Substitutions in a nanobody against a clostridial nuclease domain

The starting design was a nanobody (VHH) of 120 residues, modelled against a Phage-Barnase-EndoU-ColicinE5/D-RelE like nuclease 3 domain-containing protein from Clostridia. All structures and binding outcomes here came from computational prediction, not from experiment.

Target sequence: MESRFCTYKRVGYLRRKIASELGIGFTGVIYASPGVLKHIIKRHGKQLDKKTRDGILDRMKKILEEPDYIGIYKNEQGQTAVEFIKTMYTNLLLGVEVDEENEYIYVTTMYPITDKKIANRIYSGKLIEMKSIK

Starting nanobody sequence: QVQLVESGGGLVQAGGSLRLSCAASGSTILFNAMGWYRQAPGKQREVVATSFLRGITIYADSVKGRFTISRDNDKNTVDLQMNNLKPEDTADYYCRAFYRRLNKPGYDYWGQGTQVTVSS

This is the structural model for those sequences.
Amino acid sequence: MESRFCTYKRVGYLRRKIASELGIGFTGVIYASPGVLKHIIKRHGKQLDKKTRDGILDRMKKILEEPDYIGIYKNEQGQTAVEFIKTMYTNLLLGVEVDEENEYIYVTTMYPITDKKIANRIYSGKLIEMKSIK
Amino acid sequence: QVQLVESGGGLVQAGGSLRLSCAASGSTILFNAMGWYRQAPGKQREVVATSFLRGITIYADSVKGRFTISRDNDKNTVDLQMNNLKPEDTADYYCRAFYRRLNKPGYDYWGQGTQVTVSS
Repeated sequence: MESRFCTYKRVGYLRRKIASELGIGFTGVIYASPGVLKHIIKRHGKQLDKKTRDGILDRMKKILEEPDYIGIYKNEQGQTAVEFIKTMYTNLLLGVEVDEENEYIYVTTMYPITDKKIANRIYSGKLIEMKSIK
Repeated sequence: QVQLVESGGGLVQAGGSLRLSCAASGSTILFNAMGWYRQAPGKQREVVATSFLRGITIYADSVKGRFTISRDNDKNTVDLQMNNLKPEDTADYYCRAFYRRLNKPGYDYWGQGTQVTVSS
């Protein structure tokens, strides 16, 4: 059984500017569990380059510090989900869930996304661009 | 009211170059996407190039490497540099601007078009 200290990592912070843009009523630390790291590697590892796989927590931190796109939706369980996208030569989507009852924010997935899929989500209103920081 | 005004079309010989320009007036809207579409006689309108905020640019396969889209958000303009033009690039070229906020209606704006004719 892993200790709580060894299980959860702080990977980012949901800042007030972003929370307000998304209609989320609180700010807070974003956590990643070892379980989500294993899930990402198992489901998407072959789609991720070696540098990303070897530094997955650092990559999450970079995406959350300066996202290029953000979006929000309700998942099938009715929970609030937020997407952060960082564009580079390989675009990455980082998914989090926001537990408003417990004020807890945690990573659920990370995977590559194409320019065309980002564009389609902009046109459908599921993503918006971050203009400047904050 | 938003108006898109295109310029730069004309007649050019194959292998030549043209630069199209489009300016959005009547609003300070920062559009999510600005780009160029074209329609040749008897064909459906097709996307040529689109510039999104935050660095995404999408080109039609037929123009990659020959056309370059650029955008100036301060002037609310989008330009299309067209190099190594071919007769099959002959079309009416239309500027498009798109605006949408999260979970709100989307708004499309279209220019009147500018004709590009490429002769052999």

Residues are numbered sequentially along each chain, without an antibody numbering scheme. The nanobody sat against the target's helix from Asp115 to Ser124, the loop after it, and a strand carrying Asp68 and Tyr69. In CDR1, Asn32 hydrogen-bonded to target Glu129 and Ala33 touched Tyr123. In CDR2, Phe52, Ile56 and Ile58 lay along the helix, while Leu53 and Arg54 reached the strand. In CDR3, Phe98 met Tyr123, and Arg100, Leu102 and Asn103 followed the helix end and loop.

Each round altered the parent, meaning the best design up to that point, and was compared with it. Substitutions always refer to the nanobody.

Round 1. I56M improved predicted binding. In CDR2, Ile56 had touched Tyr69, Thr87, Asp115 and Ile118 of the target. Methionine left Tyr69 and Thr87, kept the others and gained Ala119, so its flexible, unbranched chain may have fitted the helix surface better. This variant became the parent.

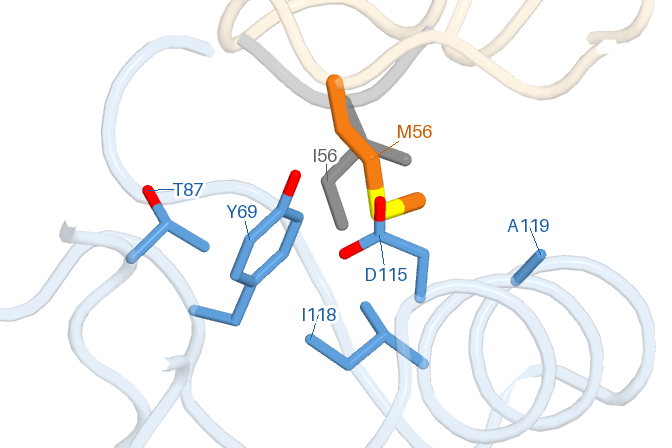
I56M near Tyr69, Thr87, Asp115, Ile118 and Ala119, with the old side chain gray, the new one orange and target residues blue. The close-ups each come from a single predicted structure, whose polar contacts are dashed; the text follows the consensus of the predictions, so the two can differ.

Round 2. With M56L+N103F, the modelled interface deteriorated sharply. Leu56 retained target Asp115 and Ile118 but missed Ala119. In CDR3, Asn103 had made a backbone-to-backbone hydrogen bond with target Gly125, whereas Phe103 rested against Ile72 instead. The nanobody's Ile58 also lost Lys116. Either substitution could have been responsible, and neither was kept.

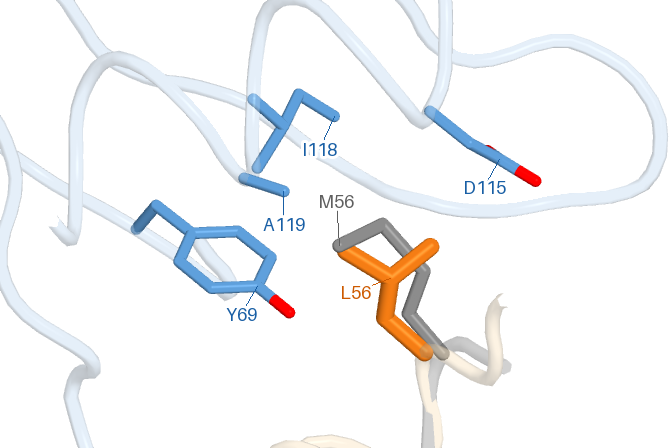
M56L beside target Tyr69, Asp115, Ile118 and Ala119.

Round 3. I58R+L102F was predicted to weaken binding greatly. Ile58 had lain against target Asp115 and Lys116, and Leu102 against Lys126, Leu127 and Ile128. The variant could not be placed reliably, so its contacts were unknown. Charge near Lys116 or a ring crowding the loop might have been at fault, but the pair did not separate these possibilities.

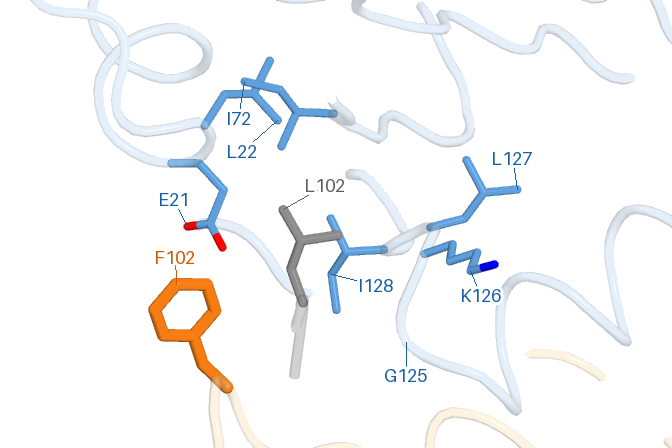
L102F laid onto the parent's pose, near target Ile72, Lys126, Leu127 and Ile128.

Round 4. Computed binding went up with I29L+G106A. Neither position, in CDR1 and CDR3 respectively, contacted the target consistently before or after, although the nanobody's Arg100 gained a hydrogen bond to the backbone of target Ser124. An indirect effect on loop shape was plausible, since alanine restricts a backbone more than glycine does, but neither substitution could be credited alone. Both were carried forward.

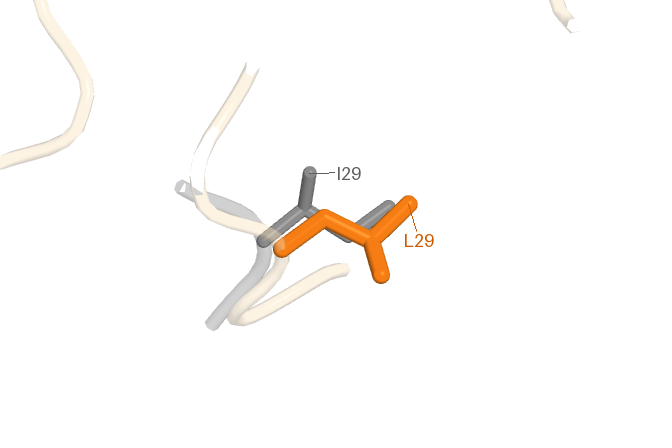
I29L, with no target residue close enough to be drawn.

Round 5. R54T was predicted to strengthen binding. In CDR2, Arg54 had formed a salt bridge with target Asp68 and touched Tyr69 and Glu129. Threonine gave up Asp68, retained the other contacts and hydrogen-bonded to Tyr69, while neighbouring Leu53 gained a backbone hydrogen bond to Glu129. A compact polar side chain apparently suited this spot better than a long charged one. Thr54 joined the parent.

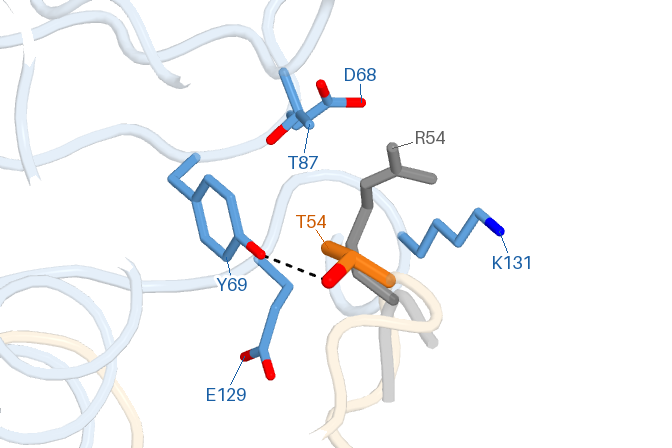
R54T among target Asp68, Tyr69, Thr87, Glu129 and Lys131.

Round 6. L53S reduced predicted binding. Besides its backbone bond, Leu53 had covered target Glu129, Lys131 and Ser132, while serine only grazed Glu129 and Lys131. The nanobody's Leu30 picked up Lys131 and Ser132, but its Phe98 lost Ile122. Leucine's nonpolar bulk probably mattered here, as even charged residues offer carbon chains to lean on. The parent stood.

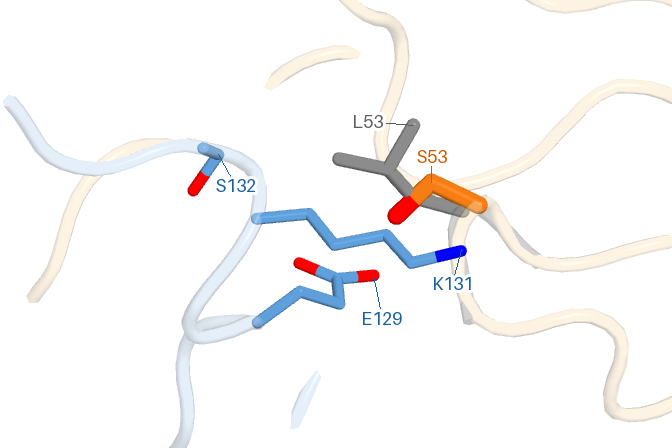
L53S facing target Glu129, Lys131 and Ser132.

Round 7. R101Y sent computed binding far down. Although absent from the starting interface, Arg101 in CDR3 by now formed a salt bridge with target Glu21, touched Ile128 and hydrogen-bonded to Ser132, including its backbone. Tyrosine found no lasting partner, and the Ile58 contact with target Lys116 and the Arg100 bond to Ser124 also disappeared. A rigid, neutral ring seemed a poor replacement for a flexible, positive chain.

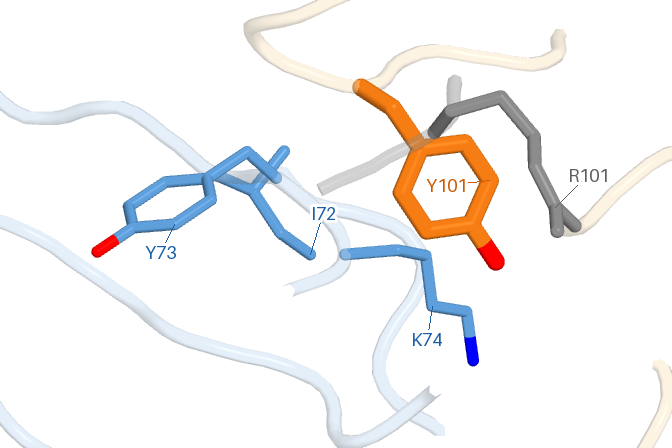
R101Y with the parent laid onto the new pose, near target Ile72, Tyr73 and Lys74.

Round 8. After L102Y, predicted binding was much reduced. Leucine had sat along target Lys126, Leu127 and Ile128. Tyrosine held only Ile128 of these and turned to Ile72, touching it and hydrogen-bonding to its backbone. Meanwhile the nanobody's Arg101 lost Glu21 and Ile128, and Phe98 lost Ile122. The larger ring probably disturbed CDR3 more than its new bond could repay.

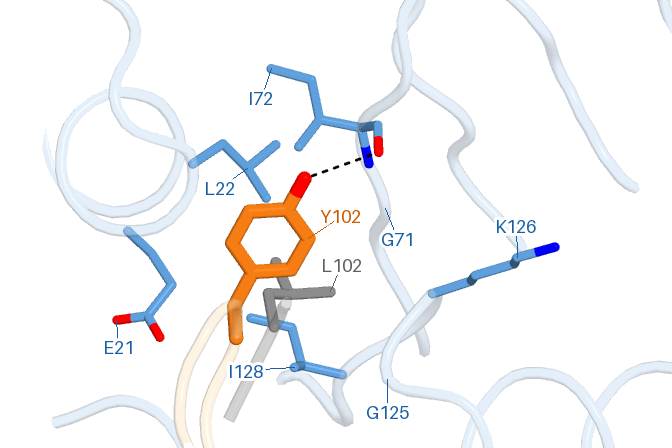
L102Y near target Glu21, Ile72, Lys126 and Ile128.

Round 9. F52R+R100T made the modelled interface deteriorate severely. Phe52 had covered Ala119, Ile122 and Tyr123 on the target helix. Arg100 had bonded to the backbone of Tyr123 and Ser124 and touched Gly125. No dependable placement emerged for the variant. Putting charge on a hydrophobic patch and shortening a hydrogen-bond donor could each have been costly, but their shares were unknown.

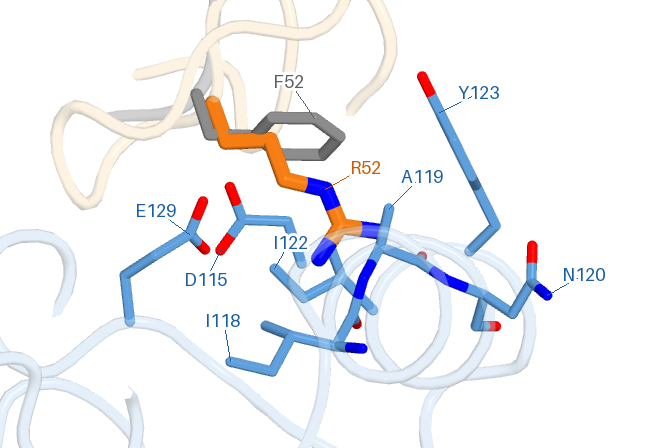
F52R laid onto the parent's pose, near target Ala119, Ile122 and Tyr123.

Round 10. T50V left predicted binding essentially unchanged. Threonine and valine have similar shapes, and each only brushed target Tyr123 from CDR2, suggesting that the hydroxyl contributed little. The parent kept Thr50.

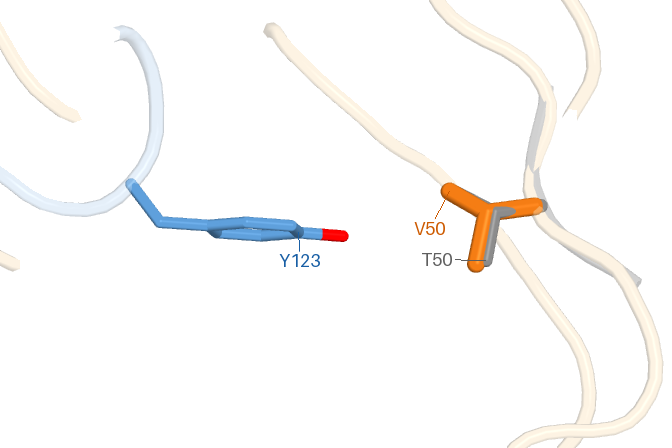
T50V next to target Tyr123.

Round 11. T54Y was predicted to weaken binding considerably. Tyrosine lost threonine's hydrogen bond and contact with target Tyr69, spreading instead over Asp68, Glu129, Met130 and Lys131 and bonding to the Lys131 backbone. The Leu53 bond to target Glu129 and the Phe98 contact with Ile122 went too. Despite its wider reach, the ring was probably too bulky to preserve the surrounding fit.

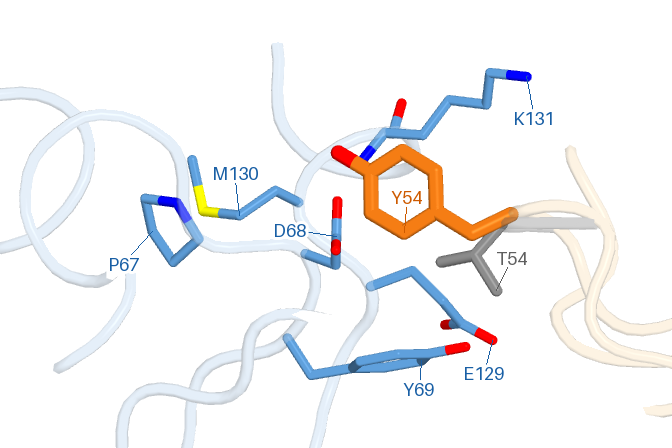
T54Y among target Asp68, Tyr69, Glu129, Met130 and Lys131.

Round 12. Computed binding went down steeply with N32R. In CDR1, Asn32 had touched target Ile122 and hydrogen-bonded to Glu129. Arginine might have paired with that glutamate, yet it made no stable contact and the nanobody shifted. Leu53 lost its bond to target Glu129 and its contact with Ser132, and Phe98 left Ile122. The site seemed to have room only for a short side chain.

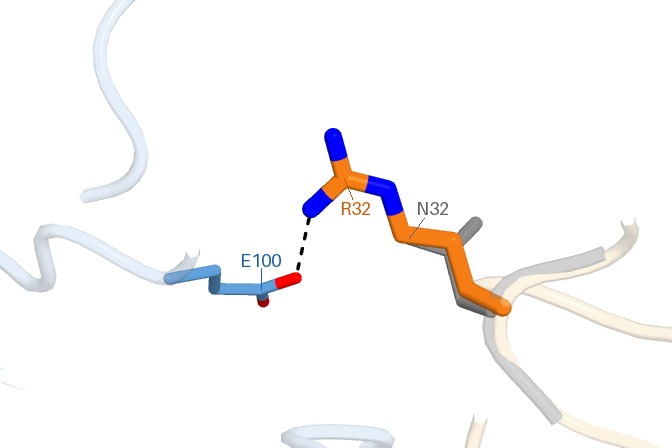
N32R with the parent laid onto the new pose, near target Glu100.

Round 13. With L30M, the modelled interface was about as good as the parent's. Leu30 in CDR1 had skimmed target Lys131, whereas methionine settled against Ser132, and the Leu53 backbone bond to Glu129 was lost. These differences may have cancelled or simply mattered little. The substitution was not adopted.

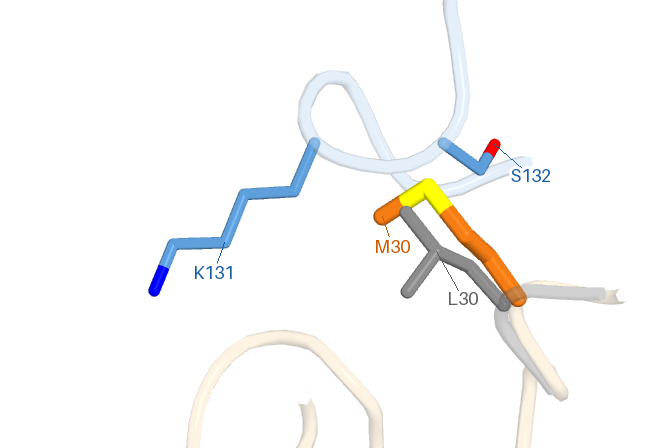
L30M beside target Lys131 and Ser132.

Round 14. Predicted binding was reduced by I58S. Isoleucine had rested against target Asp115 and Lys116, but serine held neither, and the Leu53 bond to Glu129 also lapsed. Serine was probably too short to cover this end of the helix, and Ile58 stayed.

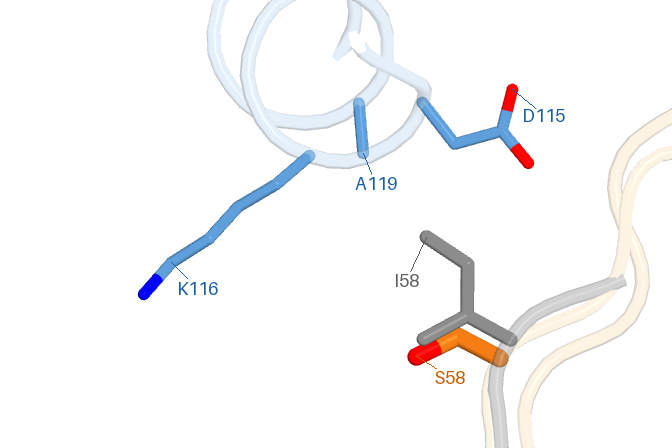
I58S near target Asp115, Lys116 and Ala119.

Round 15. F98E+N103Y was predicted to weaken binding drastically. In the parent, Phe98 had touched target Ile122 and Tyr123, and Asn103 had bonded through its backbone to Gly125. The variant's position was too uncertain to assign contacts. A carboxylate would suit the hydrophobic patch poorly, and a ring at 103 had also featured in round 2, but neither change was tested alone.

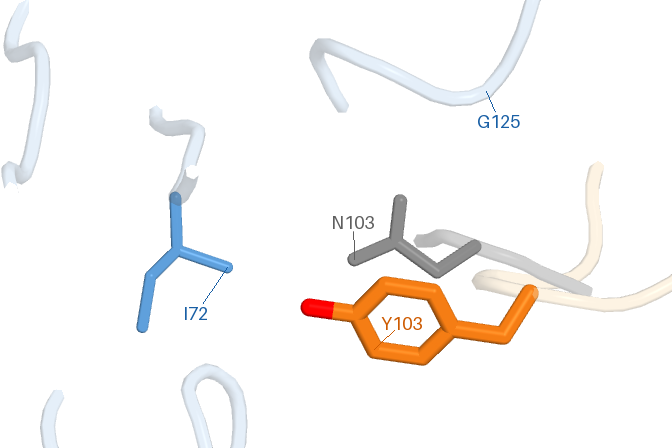
N103Y laid onto the parent's pose, near target Ile72 and Gly125.

Round 16. The modelled interface deteriorated markedly with F52I+R100K. Ile52 lost phenylalanine's hold on target Ala119, Ile122 and Tyr123, only glancing off Tyr69 and Glu129. Lys100 touched Gly125 but lacked arginine's backbone bonds. Other contacts rearranged: the nanobody's Thr50 closed on Tyr123, Phe98 reached Gly125, Leu102 exchanged Lys126 for Ile70, and Arg101 lost Ile128 and a bond to Ser132. Preserving hydrophobicity and charge appeared insufficient, though either substitution might have dominated.

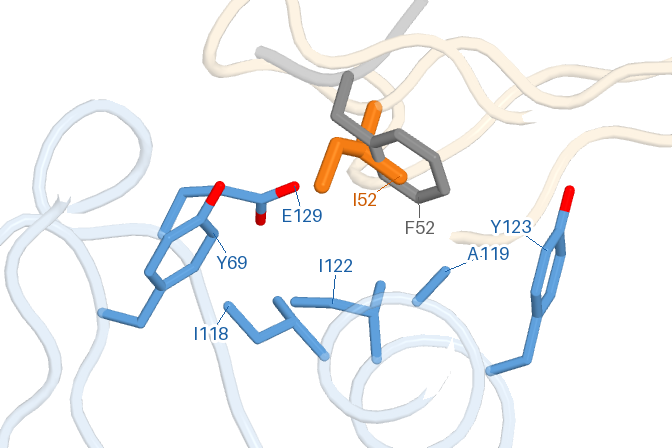
F52I near target Tyr69, Ala119, Ile122, Tyr123 and Glu129.

Round 17. T54G brought computed binding down. Glycine lost the hydrogen bond to target Tyr69 and made only faint contact with Tyr69, Glu129 and Lys131, while Phe98 again left Ile122. Taken with arginine and tyrosine, this suggested that position 54 needed a side chain, preferably a small polar one.

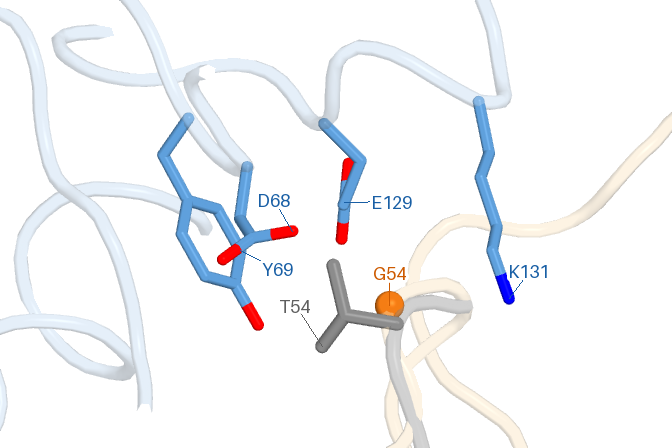
T54G near target Asp68, Tyr69, Glu129 and Lys131.

Round 18. R101K made no appreciable difference to predicted binding. Lysine kept the hydrogen bond to the backbone of target Ser132, but neither the Glu21 salt bridge nor the Ile128 contact. Those interactions therefore seemed dispensable, and flexibility, positive charge or the retained bond may have distinguished lysine from tyrosine. The parent kept Arg101.

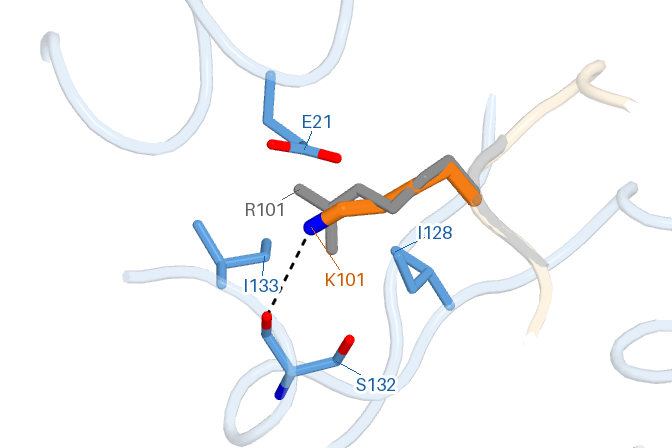
R101K near target Glu21, Ile128, Ser132 and Ile133.

The best design overall was the round 5 variant, I29L+R54T+I56M+G106A. Its interface was modelled with confidence, and its predicted binding was greatly improved over the start.

Final nanobody sequence: QVQLVESGGGLVQAGGSLRLSCAASGSTLLFNAMGWYRQAPGKQREVVATSFLTGMTIYADSVKGRFTISRDNDKNTVDLQMNNLKPEDTADYYCRAFYRRLNKPAYDYWGQGTQVTVSS

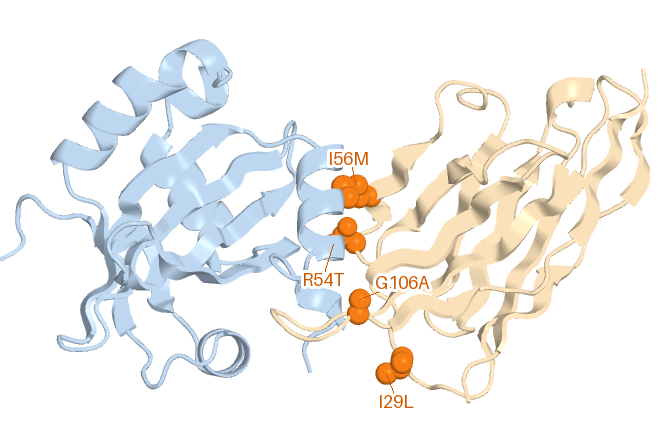
The final complex, with the target pale blue, the nanobody pale orange and side chains that differ from the start as orange spheres.

Along the target helix, the predictions favored nonpolar cover, with Met56 over Asp115, Ile118 and Ala119, and Ile58 against Asp115 and Lys116. Phe52 and Phe98 on Ile122 and Tyr123, Arg100 at the helix end and Asn103 at Gly125 also looked worth retaining, though they were only changed within pairs. Around target Tyr69 and Glu129, the predictions favored short polar side chains at nanobody positions 32 and 54, with leucine at 53. Along the target's loop and tail, they favored leucine at 102 and either arginine or lysine at 101. Positions 30 and 50 tolerated conservative changes, and Leu29 with Ala106 helped as a pair without steady target contact. The changes to avoid were tyrosine at 54, 101 or 102, arginine at 32, and trimming 53 or 58 to serine or 54 to glycine.